A tryptophan stood among aromatic and aliphatic side chains on the strands of the target, prostate and testis expressed protein 1 from Manis, and the starting nanobody approached it with all three CDR loops. Structures were modelled and effects on binding were estimated by computer, so nothing here was measured.

Target sequence: MTEIVQCRMCHLQFPGEECSRGRGICAAAKEEACTTGRIFKNDGTPWLTFMGCLKNCANVNRIKWSAYLVDFRCCRGSDLCNEDL

Starting nanobody, numbered sequentially and not by an antibody scheme: EVQLVESGGGLVQAGGSLRLSCVASGITVGDEMLAWYRQPPGNERDWVATIVGAAPLYADSVKGRFTVSRDNAKNTLYLQMNSLEPEDTATYYCWDVFKDIWGQGTLVTVSS

Backbone model:
């Protein structure tokens, strides 16, 4: 297993658009993974996407947060693998 | 009107600790995606940490030393900074990612 993988960093991305803020790269150490998080409104409408490096990342669906639902997806297989999750 | 006000900056010796506060009004911090950025003298703003719900994310340069958290009862975002280095010297800003609103900043100076 590669000890460090490079991941896409994006602070904020609107649906159908390129990264609006914070486009970059972060390094995921052994206990981290590349993540893509998707934030949905209550009715299931996609709202925002963010990307980065997350410790103890796990694939999860529909985590409730305030009036939102959040999906997390994780990968470590190759550099920038989270760009297309 | 949404306002973010940072405080807690100051002069600290290398190896020391500070806790920064960002007090919010006009929003509920628990409902927002909030971030800390810093601007070193003569440089651009650099990302430090972001909190999304219960999930914190950190820049490589601060992992293991800084902790972002919030206190919903006080409507406040915190940045606990430990093991400070002179390279951490900067004006620190909190940012509401959803609303694109910045605070005015608090200066942290780390001396050797």
């Amino acid at each position: 297993m590669t000890e460090i993988v490079q991941c896409r960093m994006c602070h904020l991305q609107f649906p159908g658009e390129e990264c609006s803020r914070g486009r970059g790269i972060c390094a995921a150490a052994k206990e981290e993974a590349c993540t893509t998080g998707r934030i949905f409104k209550n009715d299931g409408t996609p709202w925002l996407t963010f990307m980065g490096c997350l410790k103890n990342c796990a694939n999860v669906n529909r985590i409730k947060w305030s009036a939102y639902l959040v999906d997390f997806r994780c990968c470590r297989g190759s550099d920038l693998c989270n760009e297309d999750l | 009107e949404v306002q973010l006000v940072e405080s807690g900056g100051g002069l600290v010796q290398a190896g020391g600790s500070l806790r920064l506060s960002c007090v919010a009004s006009g929003i509920t911090v628990g409902d927002e995606m909030l971030a800390w950025y810093r601007q070193p003298p003569g440089n651009e703003r650099d990302w430090v940490a972001t909190i999304v719900g219960a999930a914190p994310l950190y820049a490589d340069s601060v992992k293991g030393r800084f902790t972002v958290s919030r206190d919903n009862a006080k409507n406040t975002l915190y940045l606990q900074m430990n093991s400070l280095e002179p390279e951490d010297t900067a004006t620190y800003y909190c940012w509401d990612v959803f609303k694109d609103i910045w605070g005015q900043g608090t200066l942290v100076t780390v001396s050797s």

That tryptophan, the target's Trp65, received a backbone hydrogen bond from the binder's Gly30 and touched its Val52 and Phe98. Nearby, the binder's Asp31 hydrogen-bonded to the target's Ser66. Elsewhere, the target's His11 was surrounded by framework and loop side chains, while its Arg21 and Glu32 formed salt bridges with the binder's Asp100 and Lys63, respectively. All substitutions were made in the binder, and each mutant was built from and compared with the working design, the best one up to that point.

The mutant combining G30R in CDR1 with W95Y in CDR3 was predicted to leave binding about the same. Arg30 kept the hydrogen bond to the target's Trp65, as a main-chain interaction allows. Trp95 had lain against the target's His11 and Arg21, whereas the smaller, hydroxyl-bearing Tyr95 hydrogen-bonded to Arg21. His11 also exchanged the binder's Thr50 for Tyr37 as its hydrogen-bond partner. These trades may have cancelled out, and neither substitution was kept.

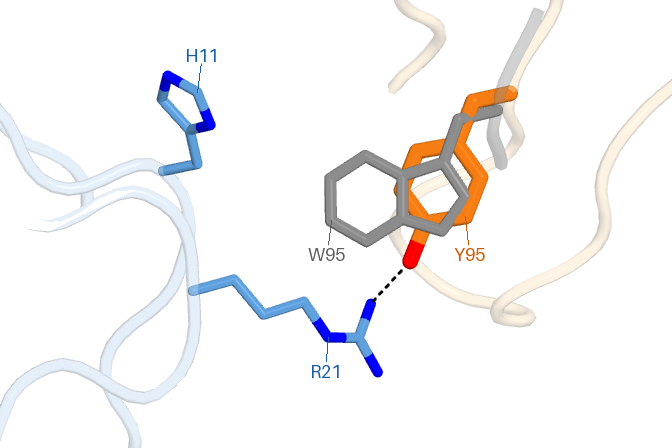
W95Y beside the target's His11 and Arg21, with the old side chain in gray, the new one in orange and target residues in blue. The close-ups each come from a single predicted structure, whose polar contacts are dashed; the text counts only contacts that most of the models share.

D31N in CDR1 with F98L in CDR3 was predicted to impair binding. Asp31 had engaged the target's Ser66, and Phe98 had occupied a hydrophobic patch formed by the target's Ile39, Trp47, Leu48, Trp65 and Tyr68. The mutant could not be placed reliably, so its contacts were unknown. Losing a charge or losing a broad aromatic face could each have contributed.

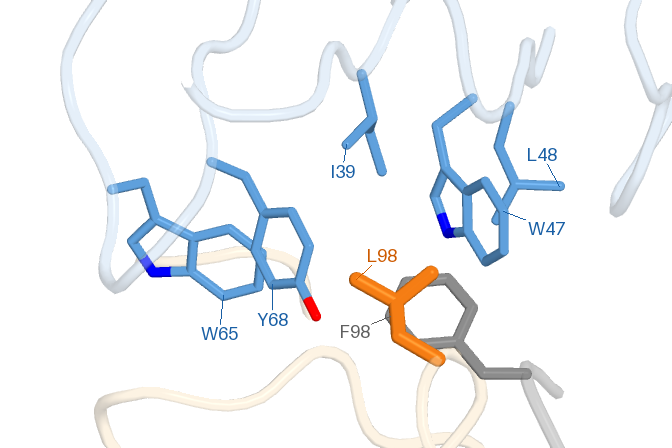
F98L with the target's Ile39, Trp47, Leu48, Trp65 and Tyr68.

For G53Y and L57R, both in CDR2, the prediction was a large loss of binding. Gly53 had only grazed the target's Trp65, and Leu57 had rested on its Gly52. No dependable arrangement emerged for the mutant. A charged arginine may have been a poor match for the largely nonpolar surface around position 57, although the bulk of Tyr53 could also have interfered.

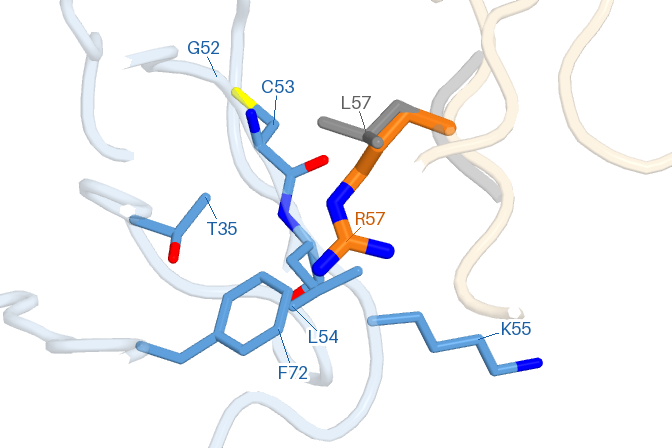
L57R, overlaid on the earlier design's pose, near the target's Thr35, Gly52, Leu54 and Phe72.

Pairing V52Y in CDR2 with V97F in CDR3 was predicted to impair binding severely. Val52 had sat against the target's Phe50 and Trp65. Val97 had contacted the target's His11 and Leu12 and made a backbone hydrogen bond to Arg21. The mutant's position was too uncertain to read, but both valines were already in close contact, and one or both sites may have lacked room for a ring.

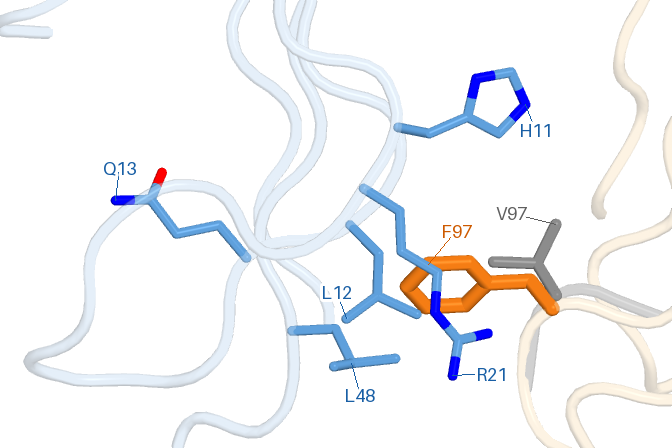
V97F, superposed on the earlier design's pose, among the target's His11, Leu12, Gln13, Arg21 and Leu48.

G53N together with L57F was predicted to improve binding. Asn53 gave CDR2 a side chain to lay against the target's Trp65. Where Leu57 had met only Gly52, Phe57 spread across the target's Thr35, Phe50, Cys53, Leu54 and Phe72, and the binder's Ala55 came into contact with Leu54. The added nonpolar burial plausibly outweighed the loss of contacts from the binder's Thr50 and Trp95 to the target's His11, though the two substitutions could not be credited separately. This mutant became the working design.

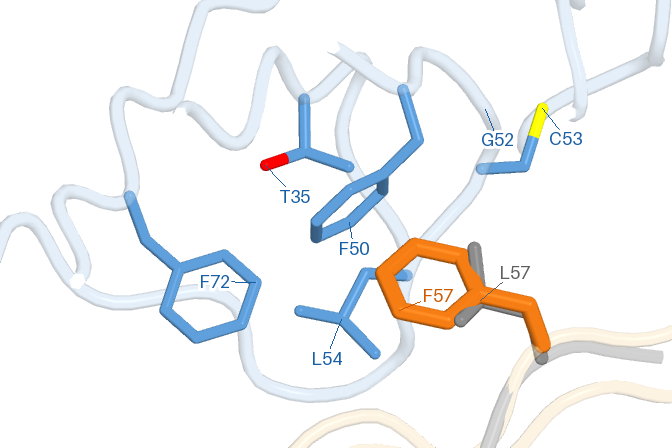
L57F with the target's Thr35, Phe50, Gly52, Cys53, Leu54 and Phe72.

Binding was predicted to fall sharply with D31T and F57L. The first replaced the aspartate beside the target's Ser66 with a branched, neutral residue, and the second withdrew the ring that had reached Phe50, Leu54 and Phe72. The model settled on no trustworthy complex. Since leucine had been accommodated in the starting design, the reversion may not have been the whole cause.

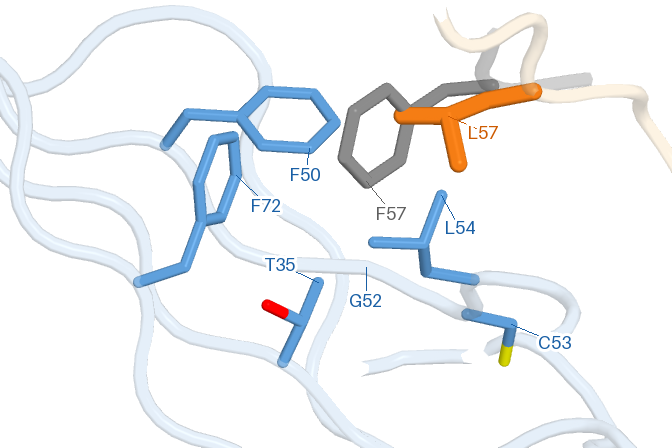
F57L shown against the target's Thr35, Phe50, Leu54 and Phe72.

The mutant carrying A55T in CDR2 and F98T was predicted to impair binding. Thr55 touched the target's Leu54 and Phe72 just as alanine had. Thr98, however, retained only the target's Trp47 from the patch that phenylalanine had covered, and the binder's Phe57 lost touch with Phe72. Hydrogen bonds gained to the target's Ser66 and Arg21 apparently did not compensate for a short, polar side chain facing a broad hydrophobic surface.

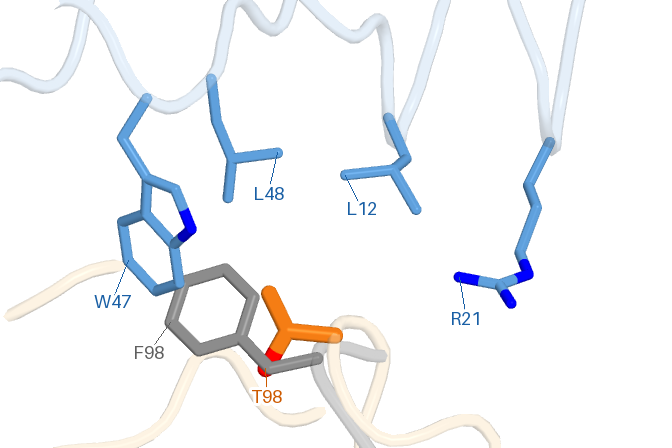
F98T near the target's Leu12, Arg21, Trp47 and Leu48, with the old binder laid onto the new pose.

With E32S in CDR1 and F98G, predicted binding was again impaired. The binder's residue 32 stayed at the fringe of the target's Trp65 as either glutamate or serine. Gly98, having no side chain, merely brushed the target's Trp47 and Leu48 and left the rest of the patch. That vacancy was the likelier source of the loss.

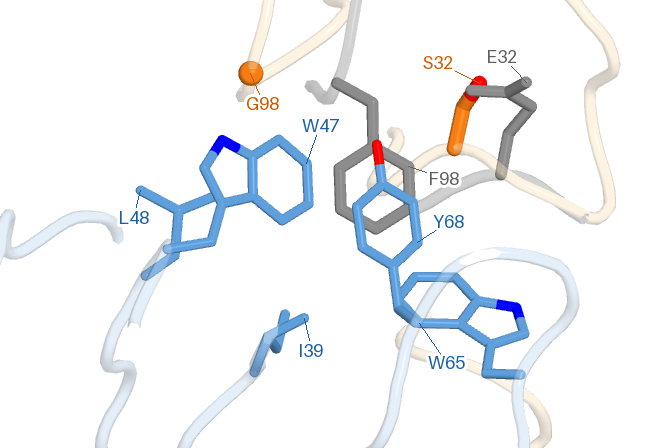
F98G and E32S with the target's Ile39, Trp47, Leu48, Trp65 and Tyr68.

E32Y combined with F98W was also predicted to impair binding. Tyr32 remained as marginal to the target's Trp65 as glutamate had been. Trp98 kept all of phenylalanine's partners and added a backbone hydrogen bond to the target's Arg21, while the binder's Phe57 traded the target's Phe72 for Gly52. These contacts did not explain the decline, though the larger indole may have fitted less comfortably.

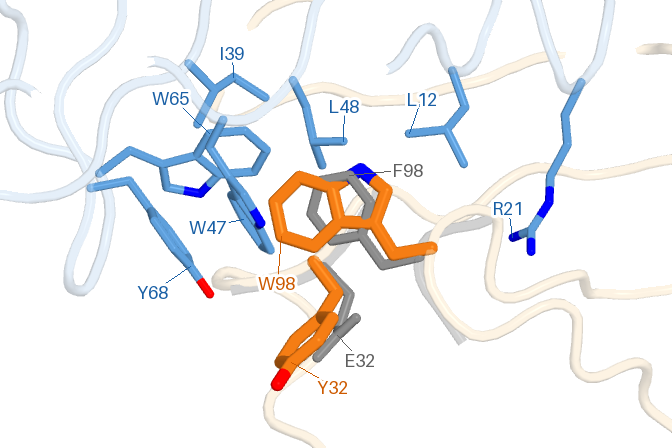
F98W and E32Y with the target's Arg21, Ile39, Trp47, Leu48, Trp65 and Tyr68, the old binder overlaid on the new pose.

D31E and F98Y, two conservative substitutions, were together predicted to impair binding. Glu31 still lay against the target's Ser66, but Tyr98 held on to only the target's Trp47. Tyrosine differs from phenylalanine by a hydroxyl, which is costly to bury without a partner and may have kept the ring from settling into the patch.

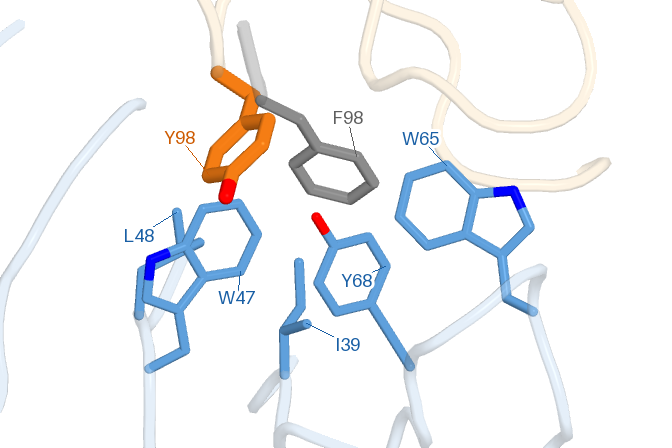
F98Y beside the target's Ile39, Trp47, Leu48, Trp65 and Tyr68.

A large drop in predicted binding followed D31R with F57S. Arginine reversed the charge next to the target's Ser66, and serine put a small polar group where a ring had covered Phe50, Leu54 and Phe72. The complex was too poorly defined to show new contacts, but serine could have buried little of that surface.

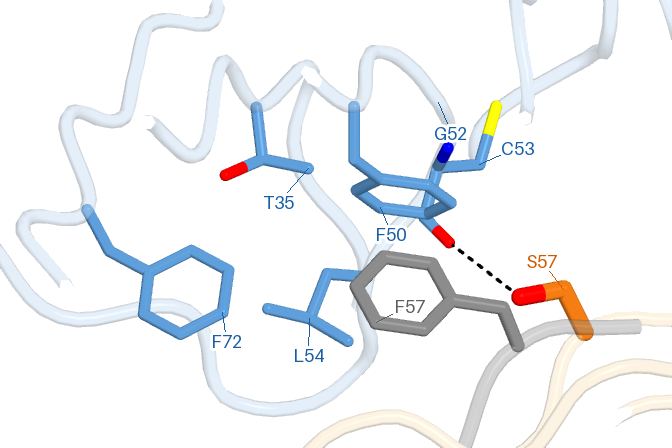
F57S with the target's Thr35, Phe50, Gly52, Cys53, Leu54 and Phe72.

D31T, this time with V52R, was predicted to impair binding greatly. In the working design, Asp31 touched the target's Ser66, and Val52 nestled among its Phe50, Trp65 and Phe72. No credible placement was found for the mutant. As with the earlier tyrosine, arginine may have been too large for that aromatic niche, and it brought a charge as well. Thr31 could have shared the blame.

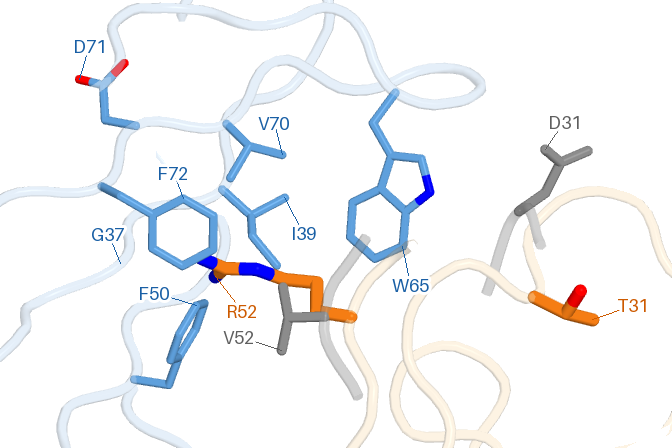
V52R and D31T, overlaid on the earlier design's pose, with the target's Ile39, Phe50, Trp65, Val70 and Phe72.

The model predicted that G30L with F98L would impair binding. Leu30 preserved the backbone hydrogen bond to the target's Trp65. Leu98 contacted the target's Trp47 and Leu48 but no longer reached Ile39, Trp65 or Tyr68. Hydrophobicity alone therefore seemed insufficient at position 98, where the size and flat shape of phenylalanine probably mattered too.

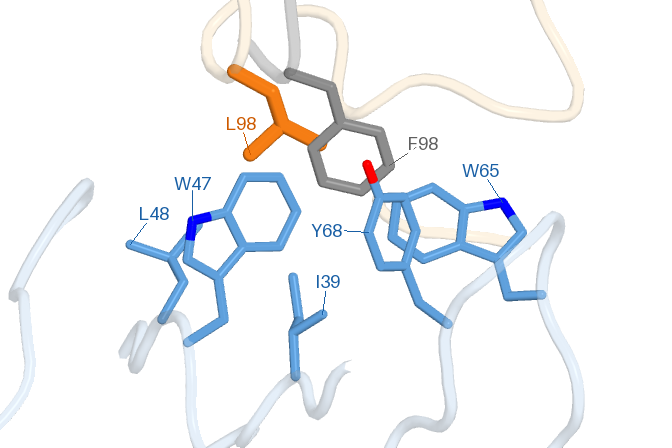
F98L among the target's Ile39, Trp47, Leu48, Trp65 and Tyr68.

N53H and P56W in CDR2 made no appreciable difference to predicted binding. His53 leaned on the target's Trp65 as asparagine had, and Trp56, like proline, only skimmed the target's Leu54. The binder's Phe57 picked up the target's Gly52, but the extra bulk at position 56 seemed to find little to bury. Neither substitution was carried forward.

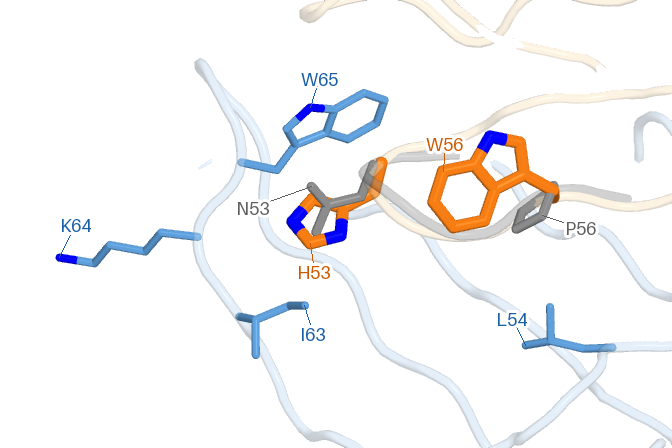
N53H and P56W near the target's Leu54, Ile63, Lys64 and Trp65.

The combination of G30E and F57H was predicted to impair binding heavily. Gly30 had bonded to the target's Trp65 through its backbone, and Phe57 had covered the surface around Phe50 and Leu54. The mutant's orientation remained unresolved. Histidine kept a ring but made it polar, so the result fitted a preference for nonpolar residues at position 57, although an effect of the new charge at position 30 could not be excluded.

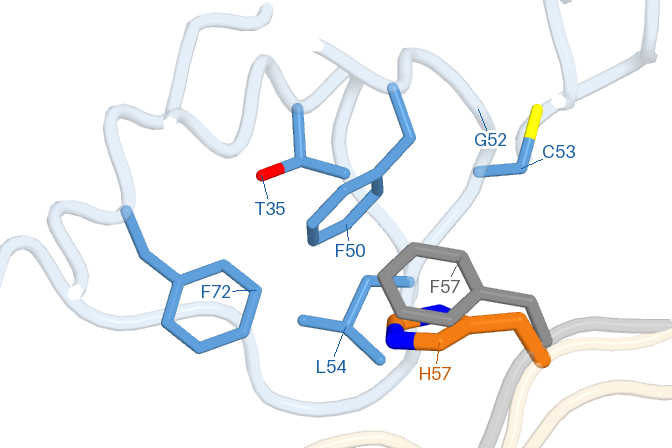
F57H, superposed on the earlier design's pose, with the target's Thr35, Phe50, Leu54 and Phe72.

For N53M with F57M, the prediction was a large improvement in binding. Asn53 had touched only the target's Trp65, whereas the longer, nonpolar Met53 also reached Ile63 and Val70. Met57 contacted less than phenylalanine had, lying on the target's Phe50 and Gly52, so a ring was evidently not essential there. The binder also gained a backbone hydrogen bond from Asp31 to the target's Ser66, along with contacts from Met33 to Trp65 and from Tyr37 to His11. The flexible methionines may have let the whole binding face seat better, but neither was tested alone. Both entered the working design.

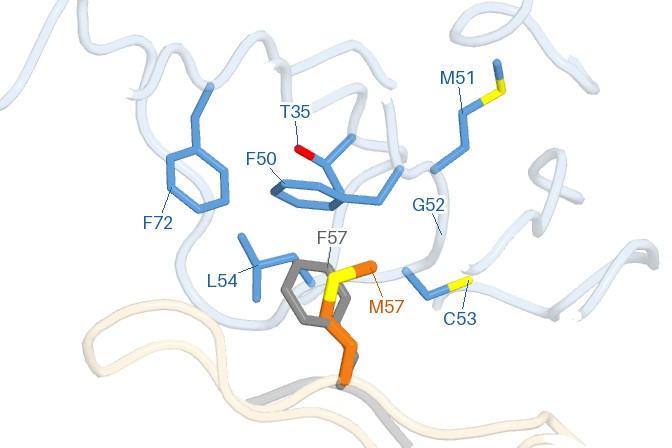
F57M with the target's Thr35, Phe50, Met51, Gly52, Cys53, Leu54 and Phe72.

D31G with Y58R in CDR2 was predicted to impair binding. Gly31 kept the backbone hydrogen bond to the target's Ser66 but lost the close contact that aspartate had made. Residue 58 hardly met the target's Met9 as either tyrosine or arginine. The binder's Trp47 gained the target's Gly22, while Ala55 lost Phe72 and Trp95 lost His11. These scattered losses, perhaps with a looser CDR1, may have accounted for the decline, and the substitutions were not kept.

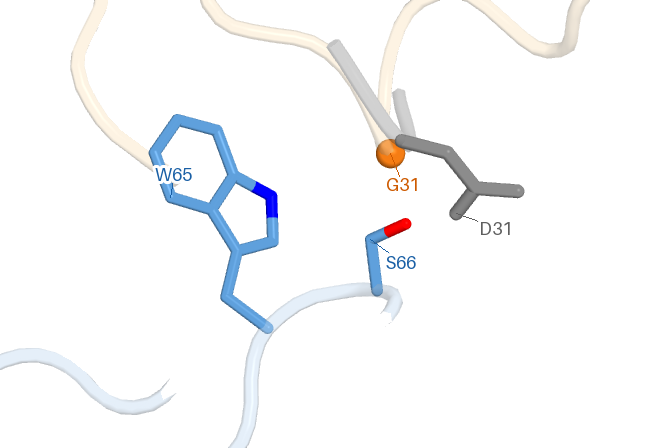
D31G beside the target's Trp65 and Ser66.

The best design overall differed from the start only by G53M and L57M. It was predicted to bind far better than the starting nanobody, with moderate confidence in the modelled interface.

Final sequence: EVQLVESGGGLVQAGGSLRLSCVASGITVGDEMLAWYRQPPGNERDWVATIVMAAPMYADSVKGRFTVSRDNAKNTLYLQMNSLEPEDTATYYCWDVFKDIWGQGTLVTVSS

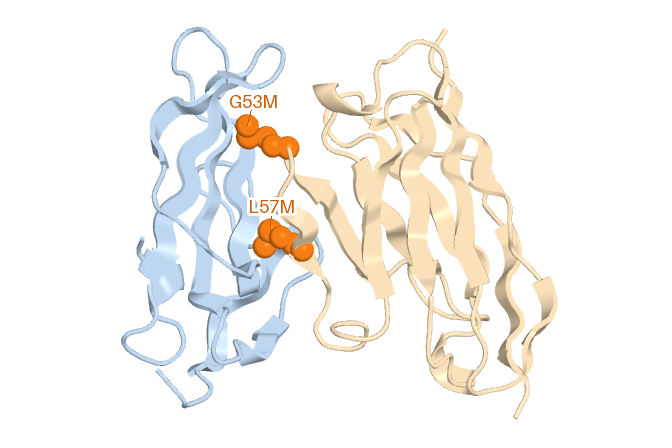
The whole final complex, with the target in pale blue, the binder in pale orange and the side chains that differ from the start as orange spheres.

The predictions favored a binder that covered the hydrophobic surface around the target's Trp65 with well-matched nonpolar side chains. Phenylalanine was preferred at binder position 98, facing the target's Ile39, Trp47, Leu48, Trp65 and Tyr68, since every mutant that replaced it fared worse. In CDR2, the favored set was a compact valine at 52, a methionine at 53 reaching the target's Ile63 and Val70, and a methionine at 57 over its Phe50, where phenylalanine had also served. Around this core, the best model retained backbone hydrogen bonds from the binder's Gly30 and Asp31, contacts to the target's His11 from Tyr37, Trp47, Thr50 and Trp95, and the salt bridge from Lys63 to the target's Glu32. Because substitutions came in pairs, the cautions were inferences, but the predictions argued against polar or charged residues at 57, bulky ones at 52 and perhaps 97, and replacing Asp31 or Phe98.